# Minibinder variants against a ketosteroid isomerase-like protein

Target, a ketosteroid isomerase-like protein from Alphaproteobacteria: MLLRVAILATAISTVSGQAAATSSDARCPHAATAGPAVEAIRALELRGARANVDGWSIEEARSFFAPDFVSIQPDGSVTRLDKVLTAFADGRNAGFARSFDITELEIRVYGCNAAIVIGAADIRARAAPPDAPAWRVRFLNIWRRDGERWRLTANQFARIPPDPYQDLEP

Starting minibinder: MKKNYKEMTKEELMKDLMALVHSKPDSELKMEGLSDQELELIHYAYEKQKDNPEYTQFIQIILPGIDFKELKKYIEEKQ

Folding the sequences together gives this model.
Amino acid sequence: MLLRVAILATAISTVSGQAAATSSDARCPHAATAGPAVEAIRALELRGARANVDGWSIEEARSFFAPDFVSIQPDGSVTRLDKVLTAFADGRNAGFARSFDITELEIRVYGCNAAIVIGAADIRARAAPPDAPAWRVRFLNIWRRDGERWRLTANQFARIPPDPYQDLEP
Amino acid sequence: MKKNYKEMTKEELMKDLMALVHSKPDSELKMEGLSDQELELIHYAYEKQKDNPEYTQFIQIILPGIDFKELKKYIEEKQ
């Protein structure tokens, strides 16, 4: 049985540009929304989005994910790093998306050692018809710093519901 | 205007499936929230892709409120 791990764990790039803000580089006590750590996290988010299109290498996955990585799937089930790496070693590391377009990306770095990313993306999966509307997601990514390296330690995503939809009938 | 989803191609089924998914929030895309015709669409879209893990995984991800084993049982019992 082939087990494809659909990893929306890596979020998505935005081309919204860097806001000028106070650097968090000198000190670690505040949530930072700009500076070298924020830009490092942004680059990692872009790299993950690209891998969801182009595919993951095992070496890239080991450097990207924390050993304690968890991903909460839309159905509430949990995927852990060992399952991800097993699927990749079994050859199921191809990119699942034709395109993976970040539409929102908010990065906050805490104490130089943790980051929360809240984002949104338009996803056109390879399995979807080419002319289908994008599947839109809201995601939460949690990064931790291990020495000089940031790694993704937790992910959850949820669908952004159809818009606008005033009908409250369940 | 009754569609015979059992007879539709997998490409036609995926197109109709995506239209269904985009028409409703996830709270309505559950066994108890969908009509029998909508459940047949989901079932046959999934069944025609059983040998294509990329597609079945995608369908499961976009329909997290559906238990596909339970759905298969439900559809087969109606026939």

The site comprised strands and loops of the target. Binder helix 1 lay against target Pro129, Ala132 and Pro133, the following loop met target Arg159, and helix 3 covered target Ala125, Ala127, Trp135 and Phe157. All structures and binding changes were computed by structure prediction, not measured. Each variant was made from, and compared with, the working design, meaning the best so far.

## 1. H22N/M31K/D36E/E54A

Binder His22 rested on target Pro133, and Glu54 grazed target Phe96, Arg126 and Ala127; Met31 and Asp36 made no lasting contact. The mutations were predicted to weaken binding greatly. No reliable pose emerged, leaving the cause unresolved.

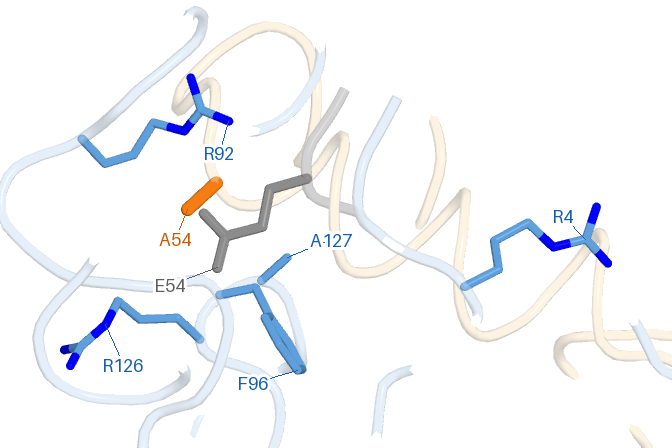
E54A near target Phe96, Arg126 and Ala127, with the old side chain gray, the new one orange and target residues blue. Only one of the repeated predictions is pictured each time, with dashes for its possible hydrogen bonds; some don't hold up in repeat predictions, and the text doesn't count them.

## 2. E54R/Y55A/Q57S/F58K

Alongside Glu54, binder Tyr55 touched target Ala127, Gln57 hydrogen-bonded to the backbone of target Arg4, and Phe58 covered target Ala125, Ala127 and Ala128. The predicted effect was strongly negative, with no dependable pose. Removing two aromatic rings and placing lysine against alanines plausibly disrupted a nonpolar patch.

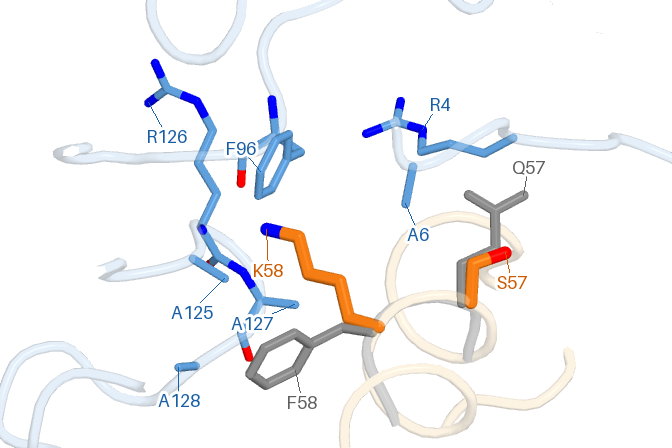
F58K and Q57S, overlaid on the earlier pose, near target Arg4, Ala125 and Ala127.

## 3. M14I/E28I

Binder Met14 lay on target Pro129, while Glu28 brushed target Tyr165. This pair was predicted to diminish binding. Ile14 kept the proline contact and Ile28 reached target Pro74, but the binder shifted. Despite some new contacts, the loss of binder Asp26's salt bridge to target Arg159 and Ile61's packing on target Trp135 may have been costly.

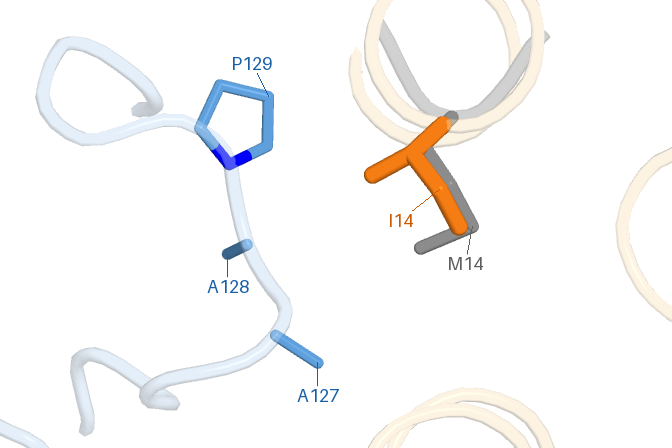
M14I beside target Ala127, Ala128 and Pro129.

## 4. D26F/Y55R

Binder Asp26 paired with target Arg159, and Tyr55 leaned on target Ala127. Binding was predicted to weaken sharply, and the complex could not be modelled with confidence. Phenylalanine cannot form a salt bridge, a likely liability, although Y55R may also have contributed.

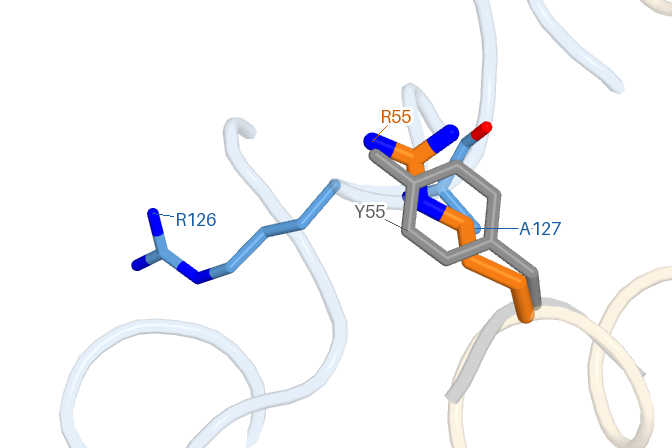
Y55R, overlaid on the earlier pose, near target Arg126 and Ala127.

## 5. P25V/E28R

In the binder loop, Pro25 sat against target Pro162 and Tyr165, which Glu28 also skimmed. The predicted effect was markedly negative. In a shifted pose, Val25 only grazed target Pro161, Arg28 met target Pro74 and Asp75, and binder Asp26 lost its salt bridge. Both variants replacing Glu28 thus moved the binder and broke that pair, suggesting a role in positioning the loop.

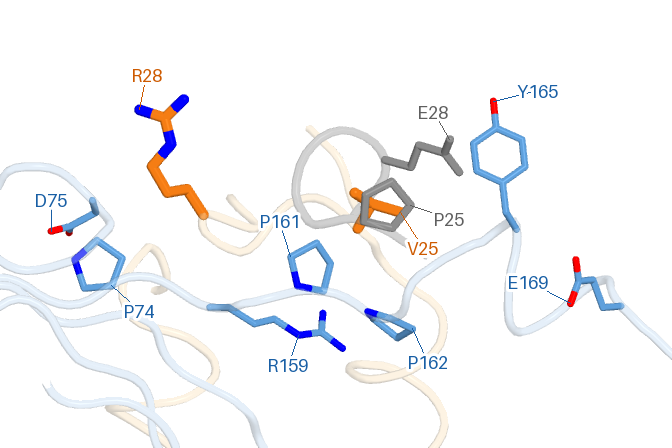
P25V and E28R among target Pro74, Asp75, Pro161, Pro162 and Tyr165.

## 6. K15F/Q57N

Binder Lys15 lay along target Pro129, and Gln57 bonded to the backbone of target Arg4. The substitutions were predicted to diminish binding severely, leaving no credible pose. Phenylalanine may suit this loop poorly, given target Asp131 nearby, and the shorter asparagine may have fallen short of the backbone.

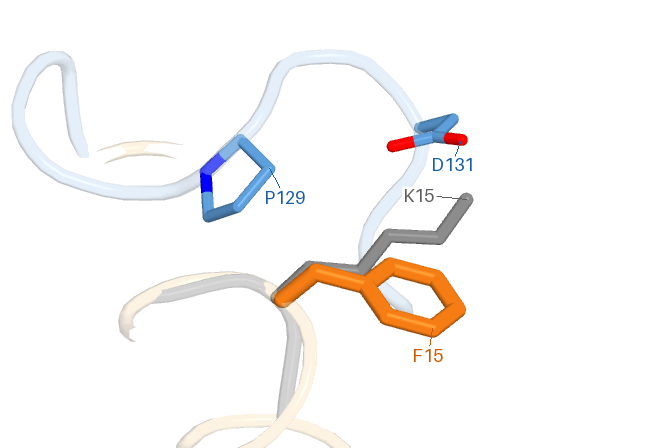
K15F, overlaid on the earlier pose, near target Pro129 and Asp131.

## 7. H22N/K69S

Binder His22 contacted target Pro133, whereas Lys69 in helix 4 had no stable partner. The pair was predicted to strengthen binding, and both mutations entered the working design. Asn22 hydrogen-bonded to the backbone of target Ala134, as suits a small amide beside an exposed loop; Ser69 made no lasting contact. The new bond was a plausible contributor, though H22N had not been enough to sustain variant 1.

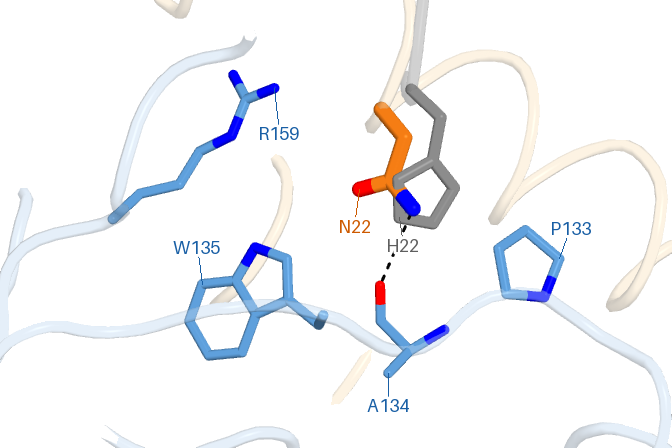
H22N beside target Pro133, Ala134 and Trp135.

## 8. K15R/K24G/E54R/F58R

In the updated model, binder Lys15 formed a salt bridge with target Asp131, and Lys24 made a backbone hydrogen bond to target Arg159. Glu54 skimmed target residues 91–95, while Phe58 packed against target Phe96, Ala125 and Trp135. The predicted effect was strongly negative, and no pose was trustworthy. A charge at position 58 again seemed ill suited to nonpolar surroundings, and glycine may have loosened the binder loop.

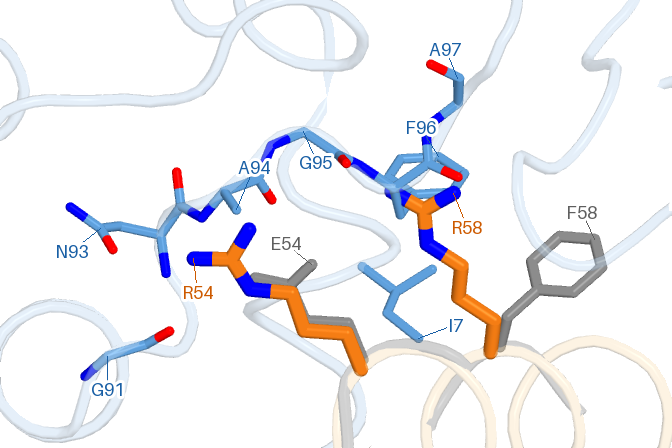
F58R and E54R, overlaid on the earlier pose, near target Gly91, Ala94 and Phe96.

## 9. V21M/N22V

Binder Val21 bonded through its backbone to target Arg159, and Asn22 to the backbone of target Ala134. Predicted binding was essentially unchanged, and neither mutation was kept. Met21 preserved its backbone bond and added packing on target Trp135 and Arg159; Val22 traded its hydrogen bond for contact with target Pro133. The extra packing may have offset the lost bond.

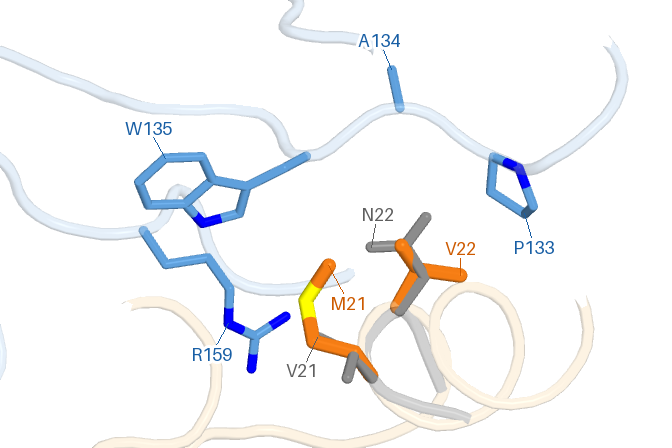
N22V and V21M against target Pro133, Ala134, Trp135 and Arg159.

## 10. Q49F/Q60M

Binder Gln49 in helix 2 grazed target Ala127, and Gln60 in helix 3 had no consistent contact. These changes were predicted to weaken binding substantially. Phe49 settled on target Ala127 and Met60 brushed target Arg4, while binder Lys15 and Pro64 lost packing on target Asp131 and Asp75, respectively. Such modest differences did not explain so large an effect.

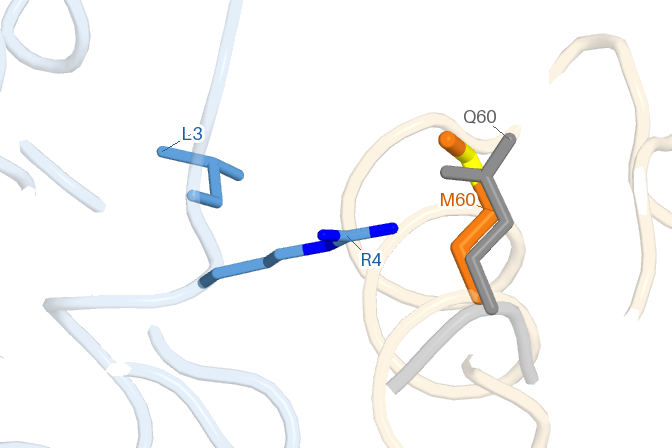
Q60M near target Leu3 and Arg4.

## 11. H43Y/N52D/E54P/Y55S

Binder His43 and Asn52 lacked steady contacts, Glu54 skimmed target residues 91–95, and Tyr55 rested on target Arg126 and Ala127. The set was predicted to boost binding greatly, and all four mutations joined the working design.

Asp52 formed a salt bridge with target Arg126, and Pro54 packed against target Arg92, Ala94 and Phe96. Ser55 retained only glancing contact, and Tyr43 had no steady partner. Binder Pro53 also reached target Arg92, and Phe58 reached target Ile123. Proline is well accommodated at the start of a helix, and together with the smaller serine it may have let helix 3 seat more closely. No mutation's share was isolated.

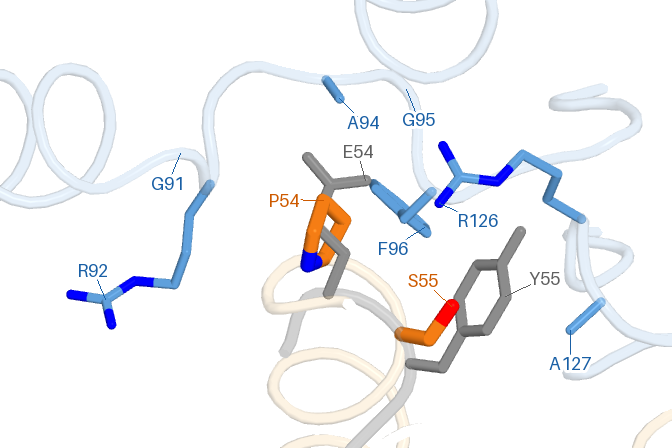
E54P and Y55S among target Arg92, Ala94, Phe96, Arg126 and Ala127.

## 12. E11L/K15L/M18V/P54V

Binder Glu11 brushed target Ala127 and Pro129, Lys15 paired with target Asp131, Met18 covered target Pro133 and Trp135, and Pro54 lay against target Arg92, Ala94 and Phe96. The predicted effect was heavily negative, without a reliable pose. Losing the lysine's charge, the methionine's reach and the proline's rigidity could each have mattered.

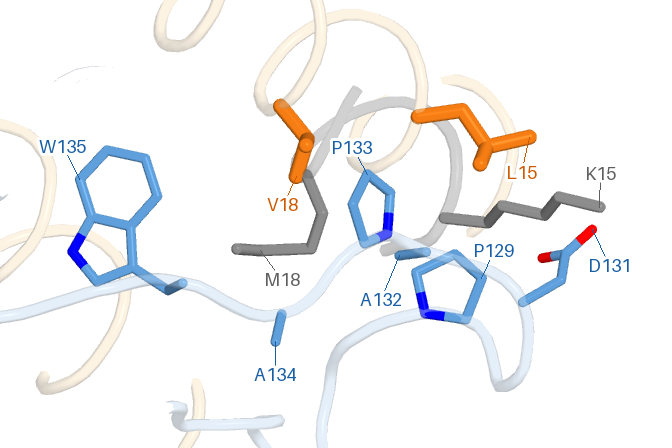
K15L and M18V near target Asp131, Pro133 and Trp135.

## 13. A19K/Q37E/D52N/S55V

Binder Ala19 grazed target Pro133, Gln37 had no stable partner, Asp52 paired with target Arg126, and Ser55 skimmed target Arg126 and Ala127. Binding was predicted to diminish sharply. The binder moved, bringing Asn52 onto target Ala87 and Val55 onto target Phe96; Lys19 and Glu37 made no lasting contact. Binder Pro53 left target Arg92, and Pro54 left target Ala94. The salt bridge, removed by D52N, may have helped anchor this end of helix 3.

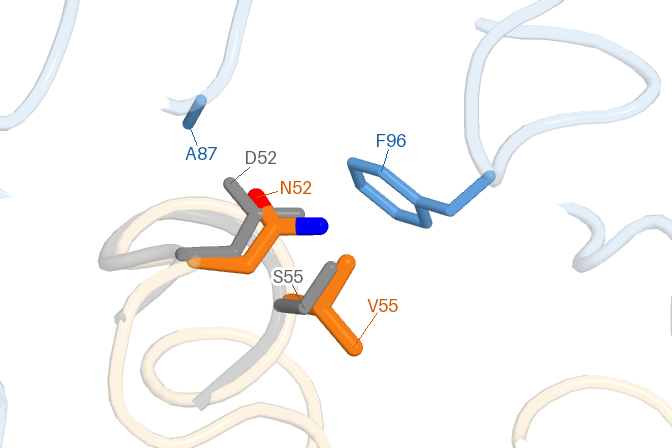
D52N and S55V near target Ala87 and Phe96, with the old binder overlaid on the new pose.

## 14. M14E/D26G

Binder Met14 packed against target Ala127 and Ala128, and Asp26 paired with target Arg159. The two mutations were predicted to weaken binding drastically, and no convincing pose remained. Placing a carboxylate against alanines while removing one from beside an arginine probably mismatched both patches.

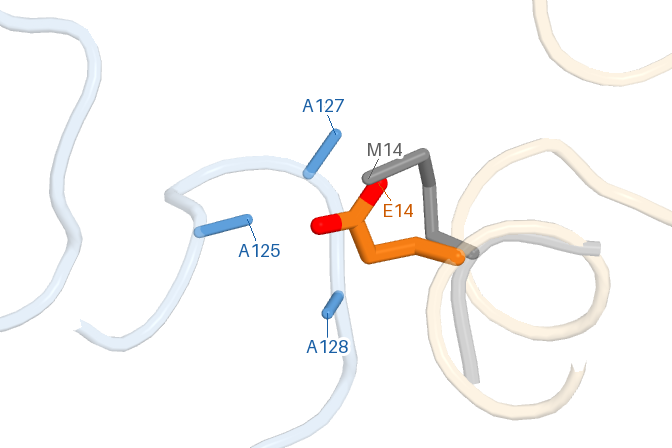
M14E, overlaid on the earlier pose, near target Ala125, Ala127 and Ala128.

## 15. K10R/K15I

Binder Lys10 lightly touched target Ala127, while Lys15 ran along target Pro129 and Ala132 and paired with target Asp131. The predicted effect was strongly negative, with the pose left uncertain. Because K10R was conservative and peripheral, K15I was the likelier cause: isoleucine offers neither lysine's length nor its charge.

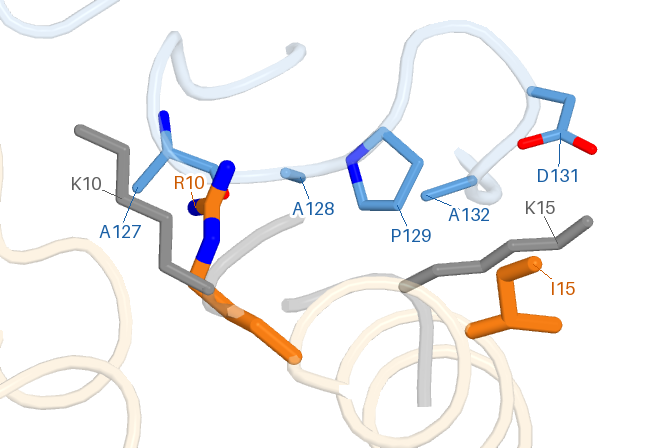
K15I and K10R near target Ala127, Pro129 and Asp131.

## Final design and what the target favors

The best design was variant 11, carrying H22N/H43Y/N52D/E54P/Y55S/K69S. It had a confidently modelled interface and was predicted to bind far more strongly than the starting design.

Final sequence: MKKNYKEMTKEELMKDLMALVNSKPDSELKMEGLSDQELELIYYAYEKQKDDPPSTQFIQIILPGIDFSELKKYIEEKQ

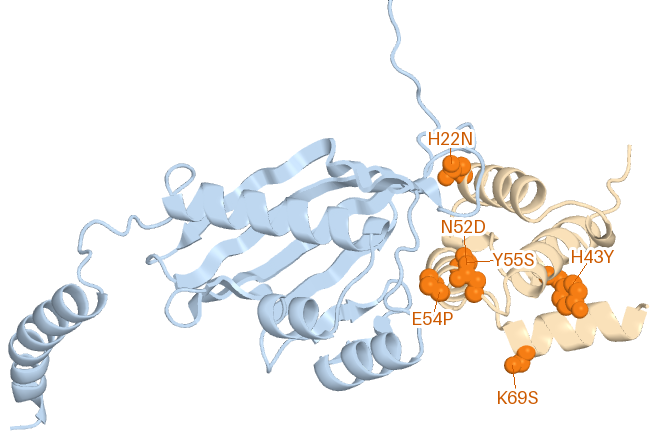
The final complex, with the target pale blue, the binder pale orange and side chains differing from the start shown as orange spheres.

The predictions favored a nonpolar center, with binder Met18, Phe58, Ile61 and Ile62 gathered around target Trp135, Phe58 also covering target Phe96, Ile123 and Ala125, and Met14 lying on target Ala127 and Ala128. Three salt bridges bordered it: binder Lys15 to target Asp131, Asp26 to target Arg159, and Asp52 to target Arg126. Lysine appeared specifically preferred at position 15, since every variant replacing it, even with arginine, lost its pose.

Binder Pro53 and Pro54 suited the loop around target Arg92, with a small serine accepted at position 55. Binder positions 21 and 24 held target Arg159 through backbone hydrogen bonds, and positions 21 and 22 accepted either Val/Asn or Met/Val.

The predictions argued against charges at binder positions 14 and 58, removing any of the three salt bridges, altering Pro25 or Glu28, and adding hydrophobic bulk at peripheral positions 49 and 60. Because every variant combined mutations, these preferences for individual positions remained inferences.